Nanobody replacements against a Rhabditida CUB domain

The target is a CUB domain-containing protein from the nematode order Rhabditida, and the sequence used may be just one domain of it. The binder is a nanobody of 117 residues.

Target sequence: MTFEGCGGELKAEDYWQTLVSPPGKNINCYWRIKAPEGSRVRFRLSDGEFPCSYGCQSYVEIKHKLDLRLTGFRSCCYRPKEDTLSDGSQILIIFHPNGRSARFTLRYIRQP

Starting binder sequence: QVQLQESGGGLVQPGGSLRLSCAASGFTLSDYLMRWYRQAPGEEREFVAFIYGPDAYTNYADSVKGRFTISRDNGKNTLYLQMNSLKPEDTAVYFCVALDFRLDDSWGQGTQVTVSS

Modelled complex:
Amino acid sequence: MTFEGCGGELKAEDYWQTLVSPPGKNINCYWRIKAPEGSRVRFRLSDGEFPCSYGCQSYVEIKHKLDLRLTGFRSCCYRPKEDTLSDGSQILIIFHPNGRSARFTLRYIRQP
Amino acid sequence: QVQLQESGGGLVQPGGSLRLSCAASGFTLSDYLMRWYRQAPGEEREFVAFIYGPDAYTNYADSVKGRFTISRDNGKNTLYLQMNSLKPEDTAVYFCVALDFRLDDSWGQGTQVTVSS
């Protein structure tokens, strides 16, 4: 981990890999997961717990579409169960626990 | 189309302060994940800090936490790095980096910071 014990650059390989949320409530982390150009990243949230209060205040957001200005997928109160395939060769993961006990486990793999 | 230009580097004594600026054009800075990286001679580029989203979420590398502050002025479309309590280990070329909407990095040219007695 390269900043505040969390975040950084990760490489998607030919086998399922796991990213587990770091401990701590007052951190902001991002990861970029890269596959080789021409391939994609397949991913899913295999576990996750986010305090569900007024508004989406604690979350993990996964930017997997071509335009990052679009709100990506956010898991605040609901965890999608199905695999998602990135539009390109990268995804961006943003973790914002916002002073709360939030956690997630992300599984990812290179998709040729 | 995305252009980043850093300024504010220079020579400073240990314990001193500098403020780096990064003027952005071709995009709205607050829509992107903006970062500072640095590279000392013979070293790999090292993450320093990021600022993200409308709410300006930030984080810092452990080596600079408490001494450096990343910020931005959306009216001037400019990113800043306030560096306090500078140490010789902070000597590096500092880069402003934008993660564009295609998940490609756009790098500035860099500004040299030298901390020496």

The site combines strands, which present the target's Y30, R32, Q90, L92, I94 and H96, with loops that supply F3, E4, N28 and the stretch from K65 to R69. Numbering runs sequentially along each chain and follows no antibody scheme. All structures and outcomes come from comparing predicted complexes, and none is measured. Each round makes replacements in the template, meaning the best design so far.

Round 1. L33I+R35Y+L103M alters three binder contacts. L33 in CDR1 rests on the target's Y30 and L92, and R35 hydrogen bonds to Y30 while lying near the target's like-charged R32. L103 in CDR3 meets the target's L68, Q90 and I91. The variant's predicted affinity is decreased relative to the template, and it cannot be placed reliably on the target. Any relief from removing the charge may be outweighed by a poorer fit around Y30.

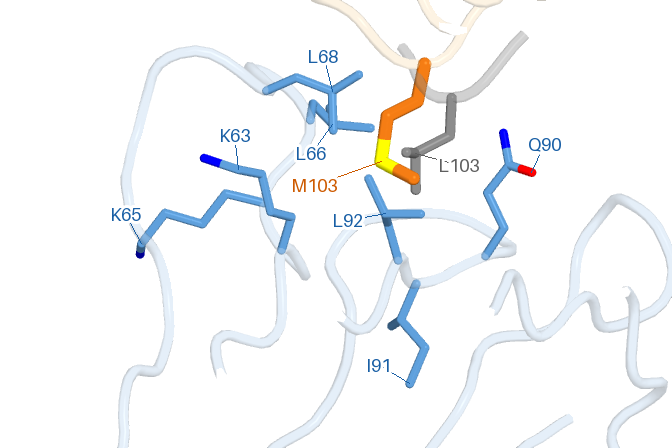
L103M near the target's L68, Q90, I91 and L92, with the old side chain gray, the new one orange and target residues blue. The close-ups each come from a single predicted structure, whose polar contacts are dashed; the discussion ignores those that don't recur across predictions.

Round 2. D31L+Y32R changes two CDR1 residues that lie against the target's R69. The variant's predicted affinity sinks below the template's, and its position on the target is uncertain. Charge is a plausible cause, since the pair removes an acid and adds an arginine beside a target arginine.

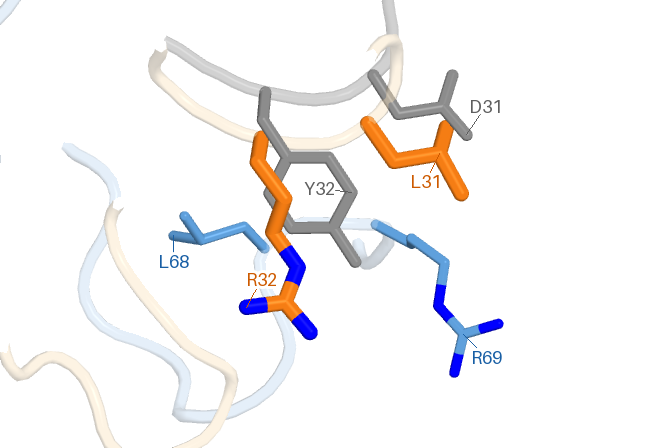
D31L+Y32R beside the target's L68 and R69.

Round 3. Y52I+Y57F+F101G spans CDR2 and CDR3. The binder's Y52 covers the target's I94, and Y57 contacts the target's N28 and H96 and hydrogen bonds to its Y59. F101 leans on the target's D67 and makes a backbone hydrogen bond with L68. Here the replacements lower predicted binding, and no dependable complex emerges. Losing two rings and a bonding hydroxyl may strip too much from the interface, and glycine could also loosen CDR3.

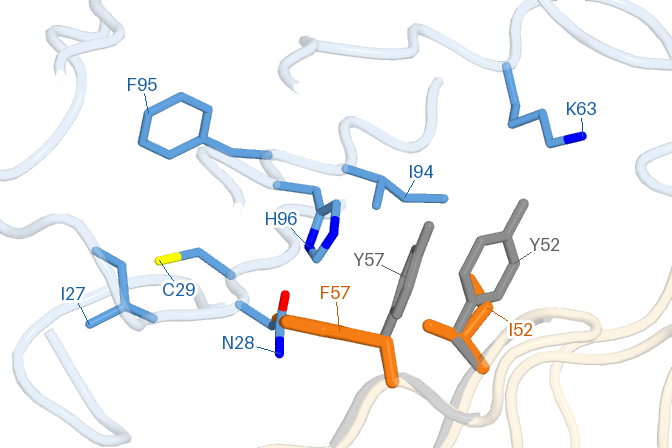
Y57F+Y52I near the target's N28, I94 and H96, with the designs superimposed.

Round 4. In Y32R+L33R+D104W, the binder gives up Y32 against the target's R69, L33 against Y30 and L92, and D104, which only grazes Q90. Predicted binding gets worse, with the binding mode left unresolved. Arginine at binder position 33 would push a charge onto a largely nonpolar patch, and the one at 32 again faces R69. Either could be costly, and the tryptophan's share is unknown.

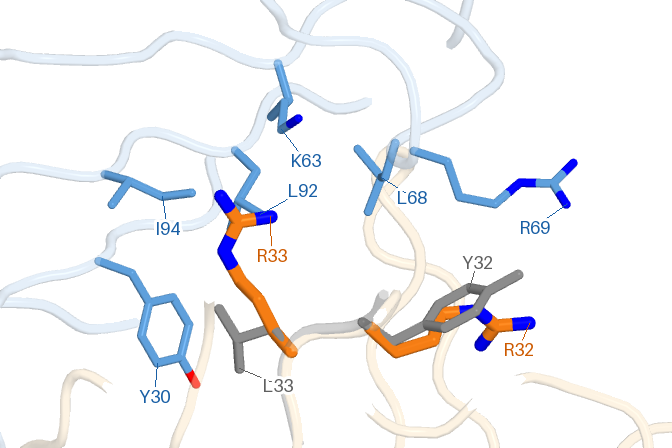
L33R+Y32R near the target's Y30, R69 and L92, with the designs superimposed.

Round 5. The binder is altered by Y52F+F101L+D105S. Its Y52 sits on the target's I94, F101 lies along D67 and L68, and D105 in CDR3 forms a salt bridge with the target's R32. Its modelled grip is loosened, and no trustworthy placement results. Serine cannot supply the charge for that salt bridge, a likely cost, though the other replacements may contribute.

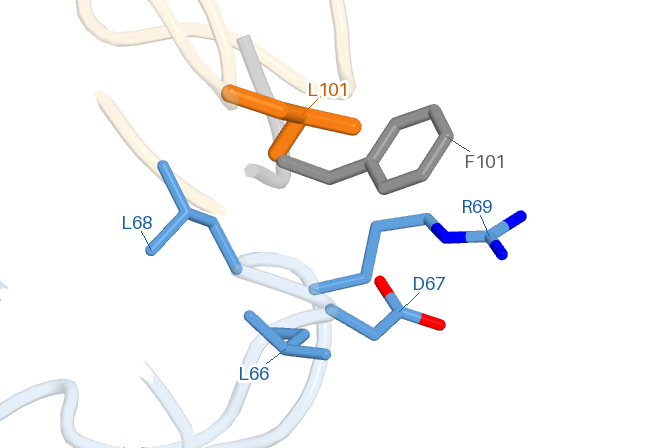
F101L beside the target's L66, D67, L68 and R69.

Round 6. D100N+F101M changes neighbors in CDR3. The binder's D100 just brushes the target's L68, while F101 holds the contact with D67 and the backbone bond to L68. The variant's predicted affinity is increased, and it becomes the template. M101 now reaches the target's L66, L68, Q90, I91 and L92, and N100 makes a backbone hydrogen bond with Q90. The binder's L99 gains the target's R32, although L99 and L103 let go of L68 and the binder's Y32 leaves R69. Flexible methionine seems to settle among the target's leucines as the loop rearranges, but the two replacements share the credit.

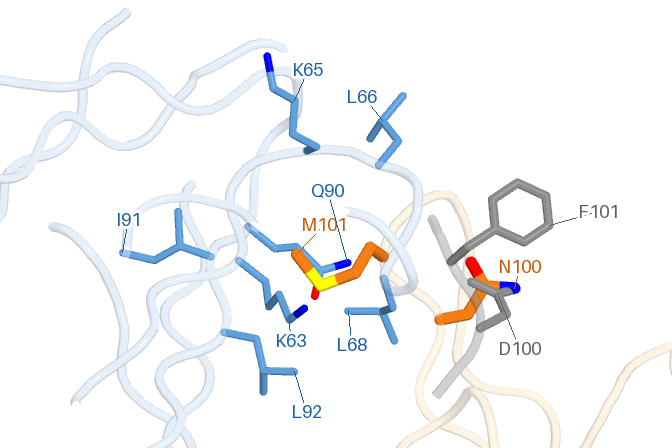
F101M+D100N near the target's L66, L68, Q90 and L92, with the designs superimposed.

Round 7. Y57R+T58V+M101L replaces the binder's Y57, which touches the target's N28 and now hydrogen bonds to H96, and T58, which has a backbone bond to N28. It also replaces M101 in its site among the target's leucines. Predicted affinity sinks far below the template's, and the variant finds no convincing position. Leucine may not reproduce methionine's reach, and arginine may suit the surface by H96 poorly.

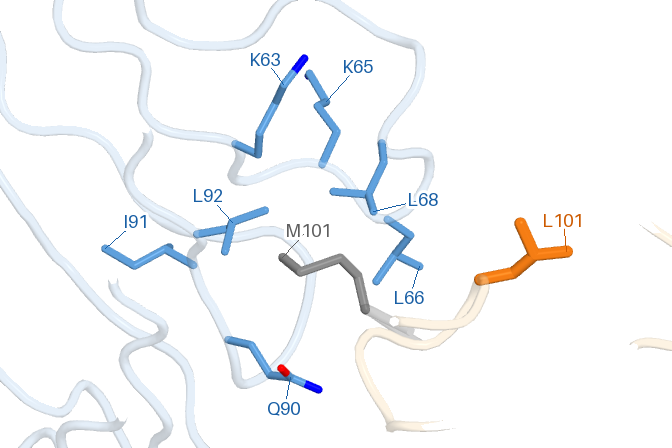
M101L near the target's L66, L68, Q90 and L92, with the designs superimposed.

Round 8. Y57L+L99I+R102K involves the binder's Y57 at the target's N28 and H96, L99 at R32 and L92, and R102 at L66. Here the replacements raise predicted binding, and all three pass into the template. L57 keeps both neighbors without the hydrogen bond, I99 meets the target's Y30 and L92, and K102 stays on L66. The binder's Y52 also gains a hydrogen bond to the target's E61. A compact nonpolar side chain appears sufficient at position 57, though the gain cannot be assigned to it alone.

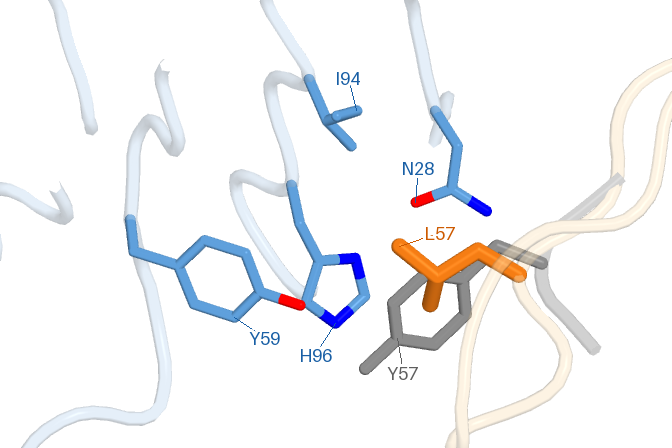
Y57L near the target's N28, Y59, I94 and H96.

Round 9. L57N+M101V shortens the reach of CDR3 and makes CDR2 more polar. The binder's L57 lies against the target's N28 and H96, and M101 sits among L66, L68 and L92, now with a backbone bond to Q90. Predicted binding gets much worse, and the complex is no longer modelled with confidence. Valine may be too short to fill the space, while asparagine gives up leucine's nonpolar surface.

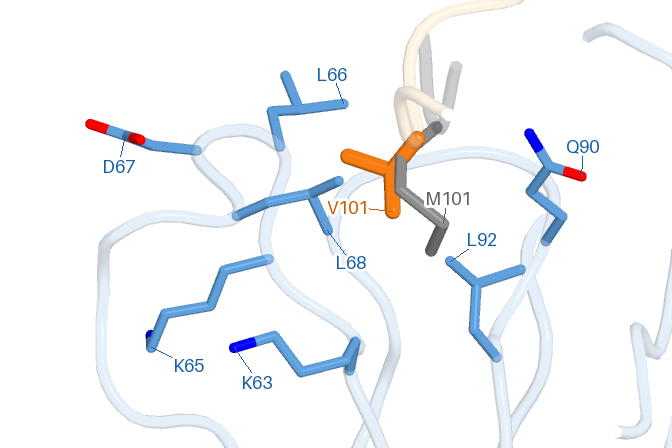
M101V near the target's L66, L68, Q90 and L92.

Round 10. The binder is altered by D31S+Y32K+L103I. In this template its D31 touches the target's R69, Y32 rests on L68, and L103 only skims Q90. Its predicted grip is greatly loosened. S31 still touches R69, K32 hardly reaches L68, and I103 remains marginal at Q90. These small contact changes do not explain so large a drop. As in round 2, however, CDR1 loses an acid and gains a positive charge near R69, which suggests repulsion.

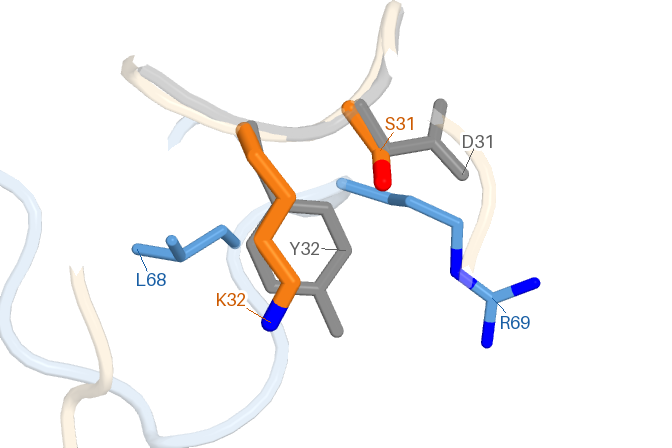
D31S+Y32K beside the target's L68 and R69.

Round 11. D55R+D105N removes two binder acids: D55 in CDR2, which scarcely meets the target's Y59, and D105, the partner of the target's R32. The variant's predicted affinity is sharply decreased, and its placement is unreliable. Asparagine keeps aspartate's shape without its charge, which points to the lost salt bridge, although the charge reversal at position 55 could matter too.

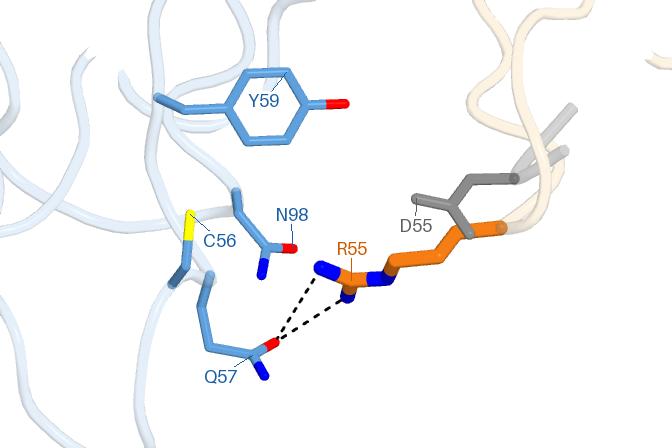
D55R near the target's C56, Q57, Y59 and N98.

Round 12. Y32P+L103Y+D105N affects the binder's Y32 on the target's L68, L103 at the edge of Q90, and D105 opposite R32. Predicted affinity falls far below the template's, with no credible arrangement of the two chains. The salt bridge is again a suspect, but proline could also distort CDR1, and tyrosine could crowd CDR3.

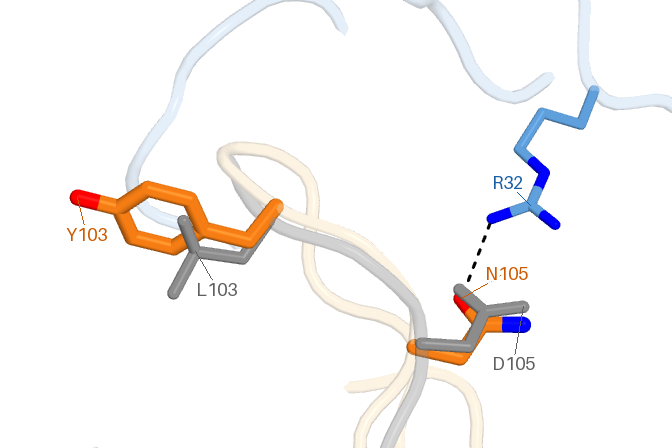
D105N+L103Y with the target's R32.

Round 13. Y32L+T58Y+M101I touches all three CDRs. The binder's Y32 lies on the target's L68, T58 makes its backbone bond to N28, and M101 contacts L66, L68, Q90, I91 and L92. Here the replacements raise predicted binding, giving a new template. L32 only grazes the target's L68, and Y58 preserves the bond to N28. I101 lies against the target's D67 and R69 and pairs backbone to backbone with L68, much as the original phenylalanine did.

The binder's L103 gains backbone bonds to the target's R32 and Q90, and F50 gains contact with C29. Meanwhile the binder's I99 loses L92, and N100 loses its bond to Q90. CDR3 appears to exchange side-chain packing for backbone bonding, though no single replacement can be credited.

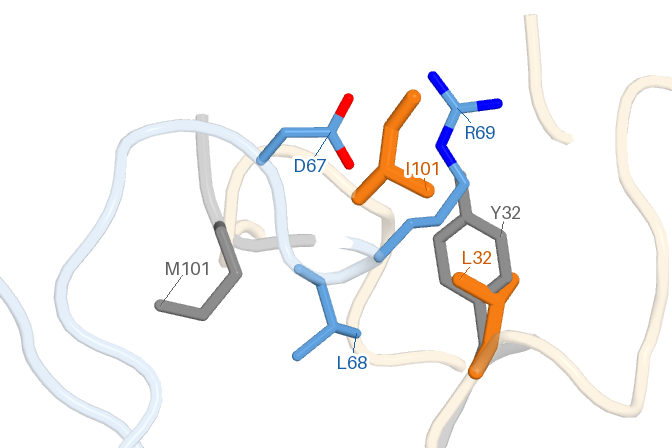
M101I+Y32L near the target's D67, L68 and R69, with the designs superimposed.

Round 14. Y52F+L57K+D105Y replaces the binder's Y52 on the target's I94, L57 on N28 and H96, and D105 in its salt bridge with R32. Predicted binding gets much worse, and the model cannot settle the variant on the target. Tyrosine cannot balance the charge of R32, and lysine, like arginine earlier, may be unwelcome at position 57.

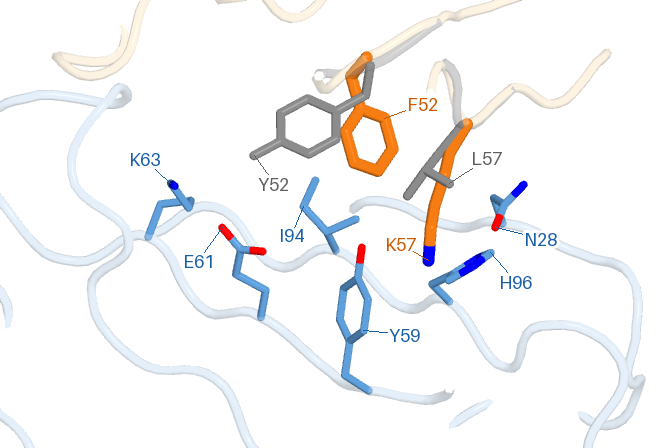
Y52F+L57K near the target's N28, E61, I94 and H96, with the designs superimposed.

Round 15. The binder is altered by L57F+I99L+D105Y. Its L57 contacts the target's N28 and H96, while I99 and D105 both engage the target's R32. Its predicted grip is greatly loosened, and the binding geometry is uncertain. Leucine occupies position 99 in earlier templates, so losing the acid beside R32 seems the likelier cause.

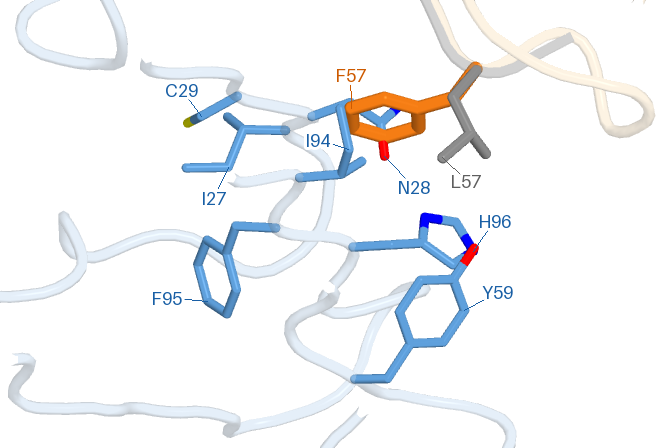
L57F near the target's N28, Y59, I94 and H96, with the designs superimposed.

Round 16. L57F+Y58T+I101L changes the binder's L57 at the target's N28 and H96, Y58 with its backbone bond to N28, and I101 along D67 to R69. The variant's predicted affinity is decreased relative to the template. F57 adds the target's I94 to its contacts, T58 keeps the N28 bond, and the binder's I99 and L103 pick up L92 and I91 respectively. L101, however, only touches L68 and lacks the backbone bond, a loss that may outweigh the added packing. With D105 retained, this L57F variant still has a modelled interface, which fits the reading of round 15.

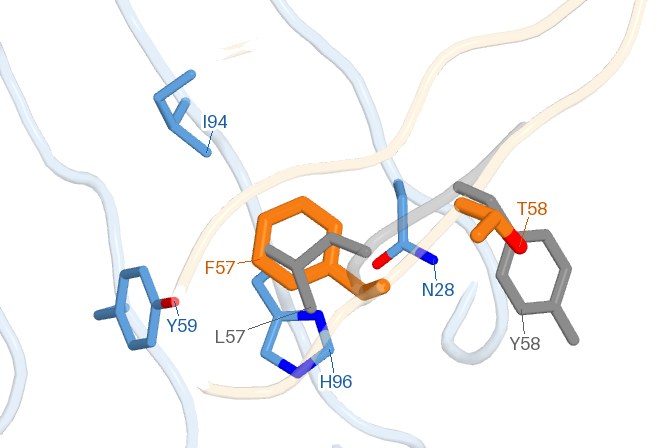
L57F+Y58T near the target's N28, Y59, I94 and H96.

The best design overall comes from round 13 and differs from the start by Y32L+Y57L+T58Y+L99I+D100N+F101I+R102K. It is predicted to bind far better than the starting binder, with moderate confidence in the interface.

Final binder sequence: QVQLQESGGGLVQPGGSLRLSCAASGFTLSDLLMRWYRQAPGEEREFVAFIYGPDALYNYADSVKGRFTISRDNGKNTLYLQMNSLKPEDTAVYFCVAINIKLDDSWGQGTQVTVSS

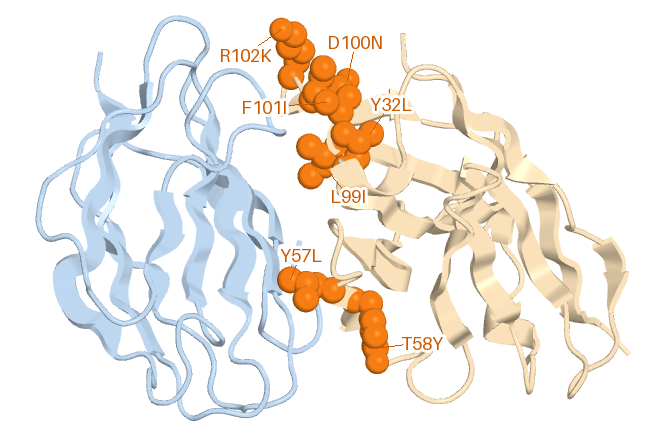
The whole final complex, with the target pale blue, the binder pale orange and side chains that differ from the start as orange spheres.

The predictions favor a nonpolar and aromatic face held in place by a few polar bonds. The binder's L33, F47, F50 and Y52 cover the target's F3, Y30, L92 and I94, while Y58 and N59 hydrogen bond with the target's N28. Of these, F47, F50 and N59 are never varied, so their importance rests on the modelled structure alone. Leucine suits binder position 57, beside the target's H96, whereas variants with charged residues or asparagine there fare poorly.

In CDR3, the predictions favor isoleucine or methionine at position 101, against the target loop around L68, with backbone bonds to L68 or Q90 and leucine kept at 103. Variants with glycine, valine or leucine at 101 all lose ground, and the contacts do not fully explain that selectivity. Every round changes several residues, so these preferences remain inferences. The most consistent ones concern charge: keep the binder's D105 opposite the target's R32, keep D31 near the target's R69, and avoid arginine or lysine at binder position 32.